User: The target is a putative gamma-glutamylcyclotransferase from Ogataea, possibly a single domain of it, and the binder is a nanobody.

Target: MDGLSLFCYGPTVSPDVVFEVLDTDPDSSNLHIYKARLPDHKQVAVRNASYSAVIPHQGDYVDGLLVDGLSDQDLRHMDYFEGYEFASVPVKVQLLDPIDIRHGDHDGRTEINNTTFKAGLCYIWNDSYDRLEL

Starting nanobody: EVQLVESGGGLVQPGGSLRLSCAASGSTSRILISAWYRQAPGKGRELVAGITYAGRTDYADSVKGRFTISRDNAKNTLYLQMNSLRPEDTAVYYCAFSKRNSVDDLDSAYWGQGTLVTVSS

What is the site like?

Model: Target helices supply the greasy V17, V21 and F81 and the acidic E20 and E82, with Y51 and E85 on nearby loops. All three of the nanobody's CDR loops make contact. Numbering is sequential along each chain, not an antibody scheme. Every structure and binding outcome here is computed rather than measured.

User: Call the best design so far the template. Is the binder change A54P better, worse or a tie?

Model: Worse, by prediction. In CDR2, A54 rests against the target's E20 and hydrogen-bonds to it through the backbone. The proline design has no reliable pose, plausibly because proline lacks a backbone NH and restricts the loop.

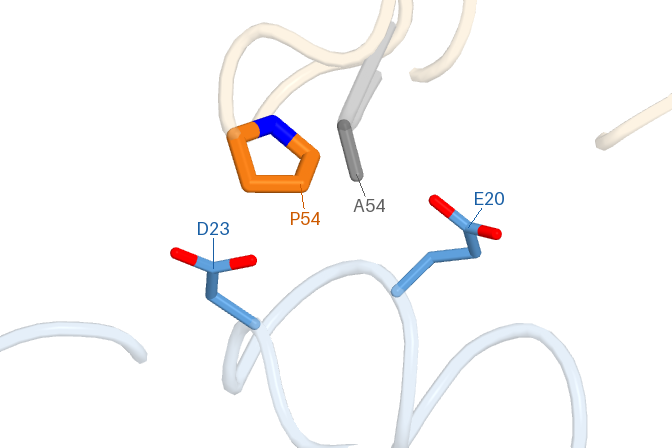
A54P near target E20 and D23, with the old side chain gray, the new one orange and target residues blue. Throughout, dashed lines are the polar contacts of just the one model drawn; the text counts only contacts that most of the models share.

User: How does S29F compare with the template?

Model: It is predicted to bind worse. S29 in CDR1 hydrogen-bonds to the target's E85 and the backbone of E82. Phenylalanine's side chain cannot make those bonds, but with no dependable pose the cause is uncertain.

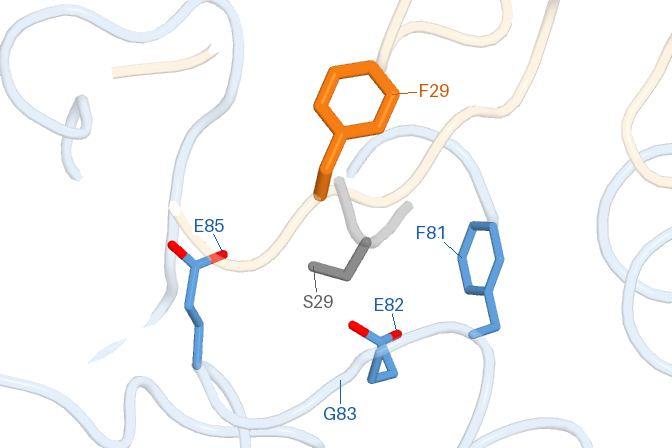
S29F laid onto the earlier design's pose, near target F81, E82, G83 and E85.

User: Is N101L beneficial, detrimental or neutral?

Model: Beneficial in the predictions, so it enters the template. N101 in CDR3 touches only the target's V17, while leucine also reaches D16 and E20. It probably covers the valine and the neighboring side-chain carbons better than a polar amide can.

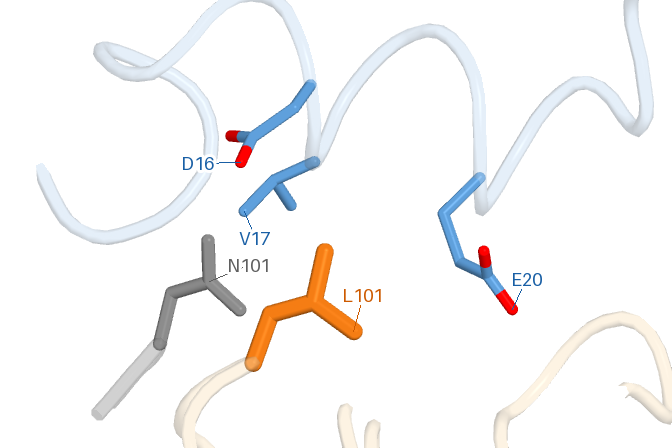
N101L beside target D16, V17 and E20.

User: How would you rate S27V with Y53Q for affinity?

Model: Strongly negative, the predictions say. The binder's S27 hydrogen-bonds to target E85. Its Y53 lies against E20, V21, Y80 and F81, with a backbone bond to E20. The design gives up both a hydroxyl and an aromatic ring and finds no trustworthy pose, so neither change can be blamed alone.

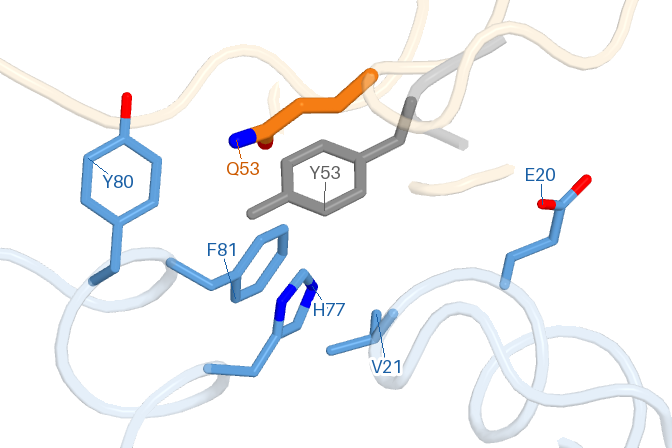
Y53Q among target E20, V21, H77, Y80 and F81.

User: How does the A54R design bind?

Model: Far more weakly than the template, by prediction. Alanine's backbone bonds to target E20, whereas the arginine design cannot be placed with confidence. A positive charge looks suited to this acidic area, but there may be no room for so long a side chain.

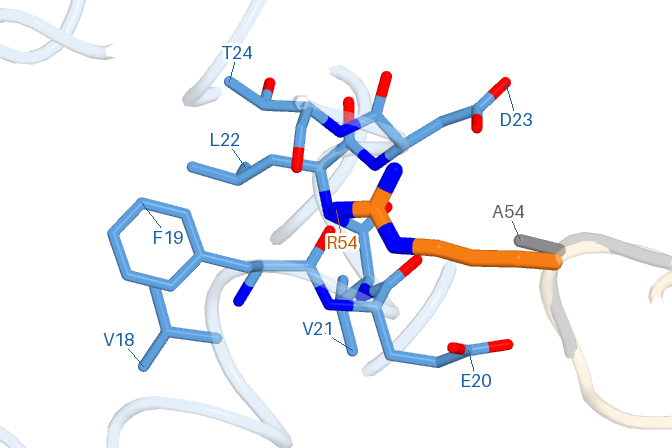
A54R laid onto the earlier design's pose, near target E20, V21 and D23.

User: Better, worse or a tie for K99R?

Model: Predicted better, and it joins N101L in the template. Both side chains lie against the target's Y51 from CDR3, and arginine's flat guanidinium may suit the ring better. Elsewhere, binder R30 gains a hydrogen bond to target Y9, while close contact between R30 and E82, and between binder Y53 and E20, is lost. The gain may therefore not be purely local.

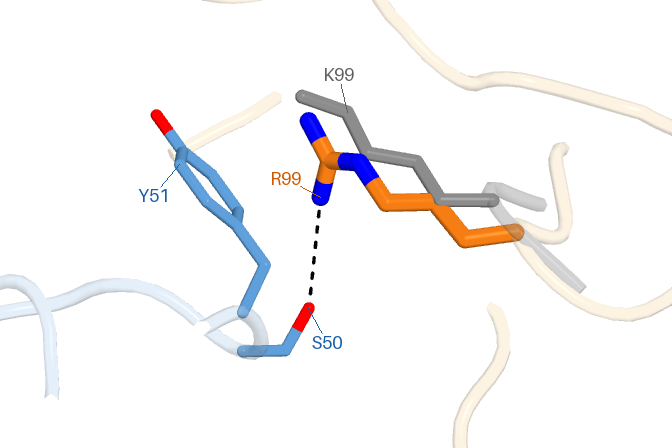
K99R beside target S50 and Y51.

User: Following S27T, how does the binder compare?

Model: It is expected to bind comparably, so serine stays. S27 hydrogen-bonds to target Y51 and E85, while threonine simply touches E85. The bond from binder R30 to Y9 also goes. These bonds seem to contribute little.

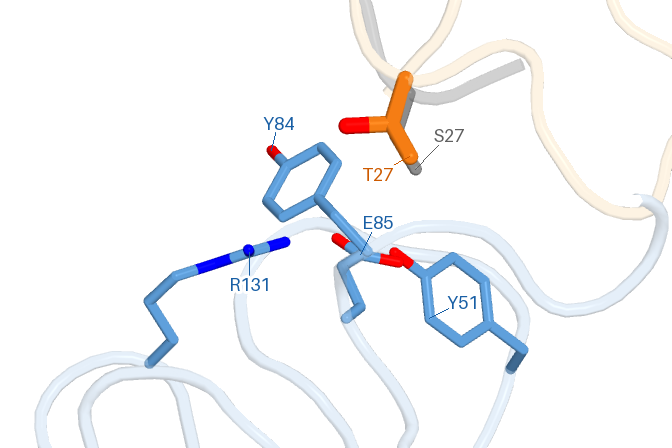
S27T near target Y51, Y84, E85 and R131.

User: Which label fits L32Y?

Model: Highly detrimental, as modelled. L32 in CDR1 nestles against the target's V17 and F81, and tyrosine leaves no credible pose. A larger ring with a polar tip probably does not fit this greasy spot.

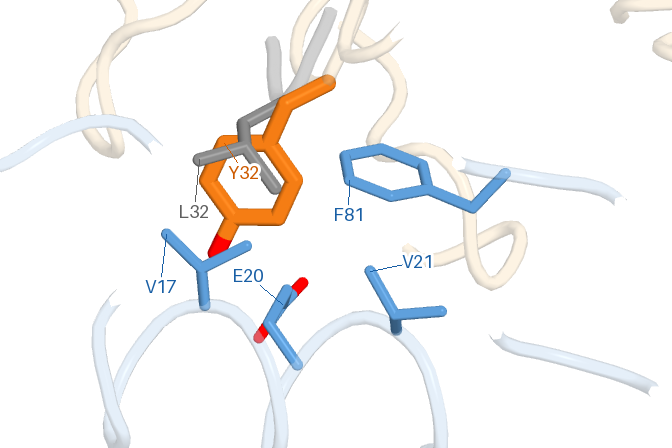
L32Y near target V17, E20, V21 and F81.

User: Is T52N positive, negative or null for affinity?

Model: Very negative, in the predictions. T52 in CDR2 both touches and hydrogen-bonds to target E20. Asparagine can donate hydrogen bonds too, yet no settled pose emerges, which suggests that threonine's shape and hydroxyl placement matter.

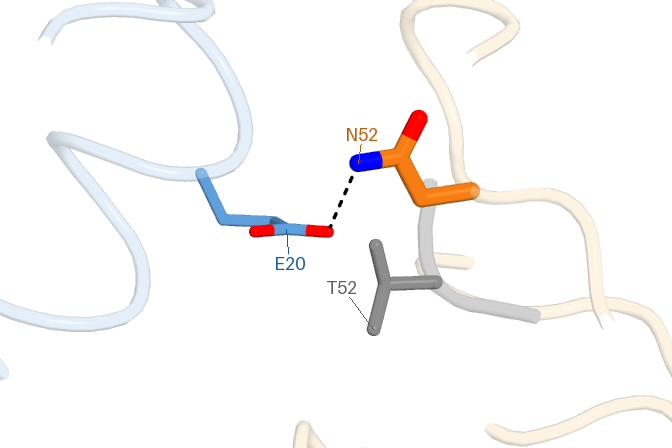
T52N beside target E20.

User: Describe how A54D binds.

Model: It is predicted to bind much more weakly. In this template, A54 touches target D23 and keeps its backbone bond to E20. Aspartate has no reliable pose and may be repelled by those acids. Taken with proline and arginine, it suggests a position that needs something small and uncharged with a free backbone NH.

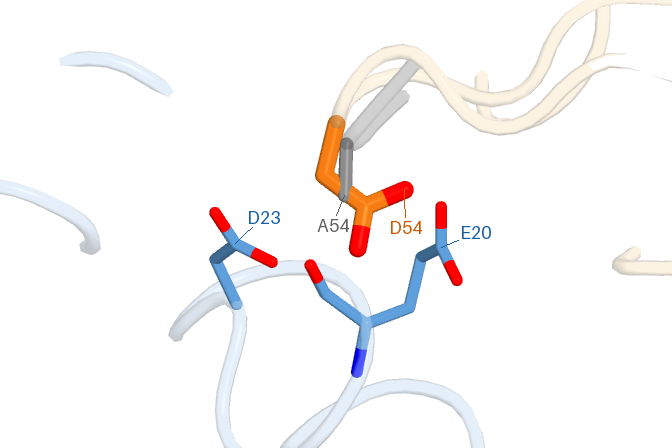
A54D laid onto the earlier design's pose, near target E20 and D23.

User: How would you tag Y53M?

Model: Worse, as computed. Tyrosine contacts target V21 and F81 and bonds to E20 through its backbone. Methionine keeps F81 and picks up Y80, but loses V21 and that bond. Binder N73 now touches and hydrogen-bonds to Y80, and S29 bonds to the E82 backbone, without making up the loss. The broad ring probably anchors CDR2 better than a flexible chain.

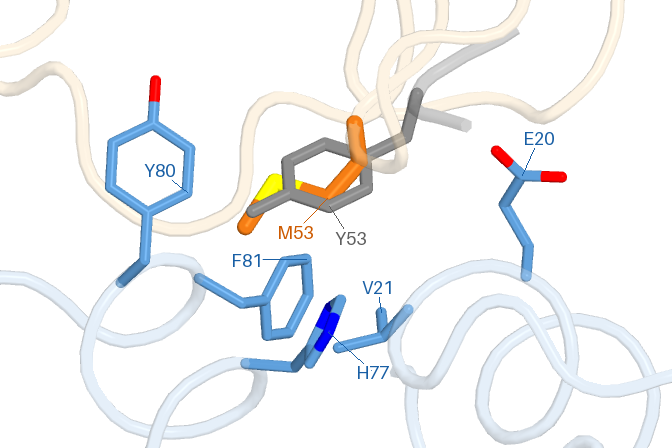
Y53M among target E20, V21, H77, Y80 and F81.

User: How does R30K compare?

Model: Predicted binding is about the same, and arginine stays. Lysine in this CDR1 position keeps the salt bridge to target E82 and the contacts with F81 and F86, and adds Y51. It loses hydrogen bonds to Y9 and to the S52 and F81 backbones. Elsewhere, binder E1 meets N48 and Y53 touches E20, while S27 lets go of E85. A long, positive side chain seems to be what counts.

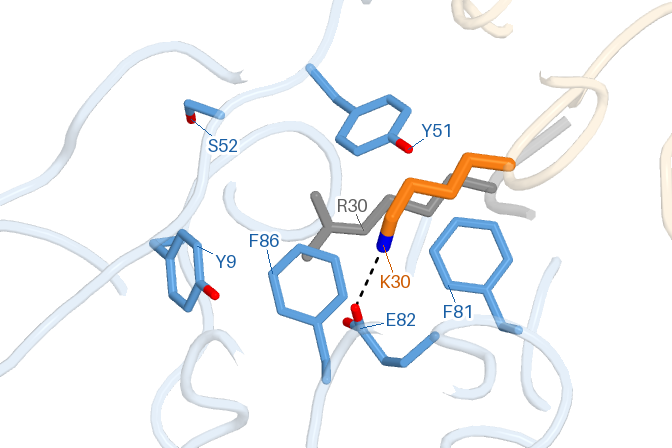
R30K among target Y9, Y51, S52, F81, E82 and F86.

User: Is L101I beneficial, detrimental or neutral?

Model: Detrimental, by prediction. Isoleucine keeps leucine's contacts with target V17 and E20 but misses D16. The two are similarly greasy, so branching closer to the backbone probably spoils the fit.

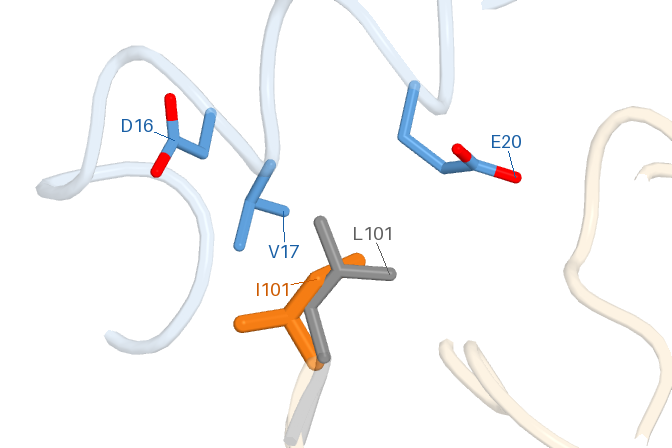
L101I beside target D16, V17 and E20.

User: Rate S29M for affinity.

Model: Null, most likely, going by the predictions, so it is not kept. S29 now only grazes the target's F81, E82, G83 and E85. Methionine settles against G83, while binder R30 loses its bonds to Y9 and the S52 backbone. The gain and losses may cancel.

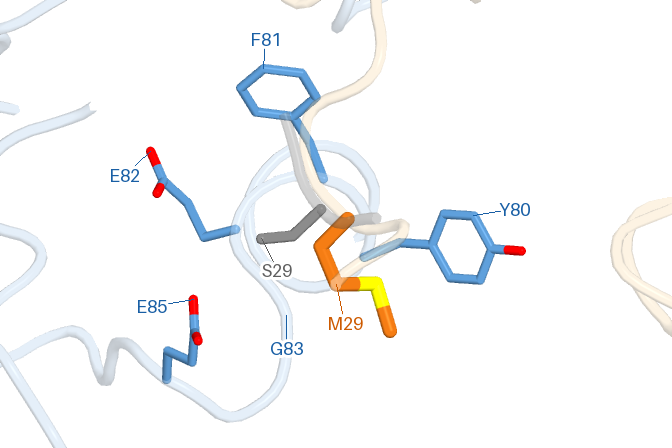
S29M near target F81, E82, G83 and E85.

User: And how does R100H bind?

Model: Much as the template does, in the predictions, so arginine remains. Neither side chain at this CDR3 position makes lasting contact with the target, which probably explains the indifference.

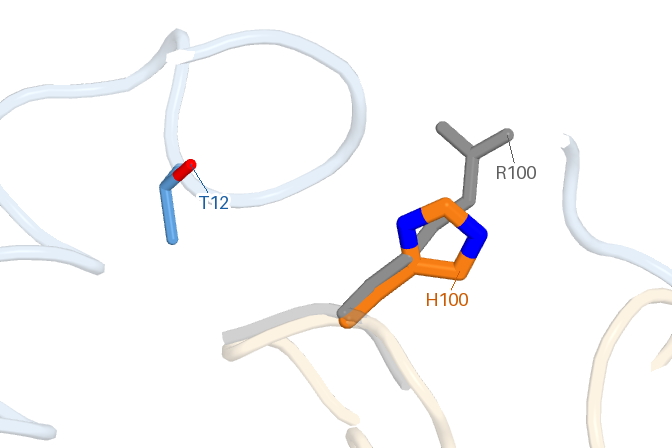
R100H with target T12.

User: Is S29F with D58K better, worse or a tie?

Model: Predicted better, and both enter the template. Where serine only brushes the target, F29 lies against G83 and Y84. Binder R30 gains contact with Y51 and E82 but loses its bonds to Y9 and the S52 backbone, and S27 loses its bond to E85. Position 58 in CDR2 makes no steady contact as either residue, though swapping an acid for a base might help near an acidic site. S29F alone fared worse on the starting design, so the difference could come from D58K, from the changes kept since, or from both. Neither change in the pair can claim the credit.

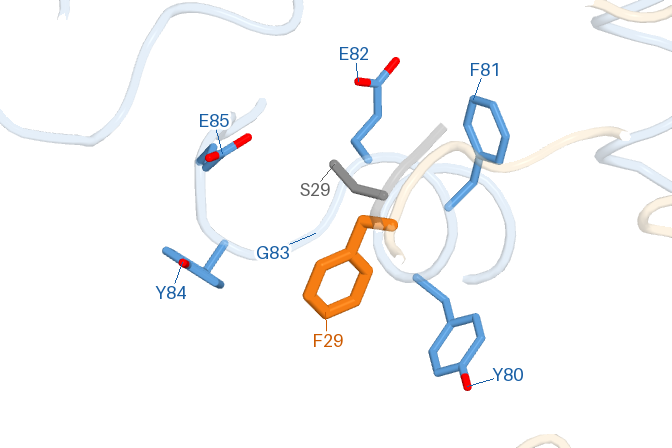
S29F near target F81, E82, G83, Y84 and E85.

User: Which design is best overall?

Model: The one carrying S29F, D58K, K99R and N101L. It is predicted to bind far better than the start, with moderate confidence in the modelled interface.

Its sequence: EVQLVESGGGLVQPGGSLRLSCAASGSTFRILISAWYRQAPGKGRELVAGITYAGRTKYADSVKGRFTISRDNAKNTLYLQMNSLRPEDTAVYYCAFSRRLSVDDLDSAYWGQGTLVTVSS

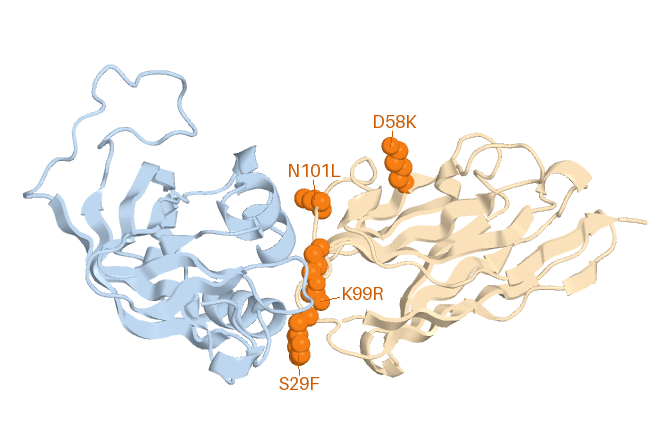
The whole final complex, with the target pale blue, the binder pale orange and side chains that differ from the start as orange spheres.

User: What does this target want from a binder?

Model: The predictions favor polar contacts to its acids alongside well-fitted hydrophobic ones. Target E20 is held by the binder's T52, the backbones of Y53 and A54, and R56, which also forms a salt bridge with D23. Keep threonine at binder position 52 and alanine at 54. Against target V17, V21 and F81, they favor leucine at 32 and tyrosine at 53, with leucine at 101 spanning D16, V17 and E20.

Binder position 30 suits a long, positive side chain that pairs with target E82 and lies against F81 and F86, while arginine at 99 suits Y51. Phenylalanine at 29 is favored only in the later template, together with K58. Positions 27 and 100 tolerate threonine and histidine, respectively, with no predicted gain.

The predictions argue against proline or charged residues at 54, asparagine at 52, tyrosine at 32, methionine at 53 and isoleucine at 101.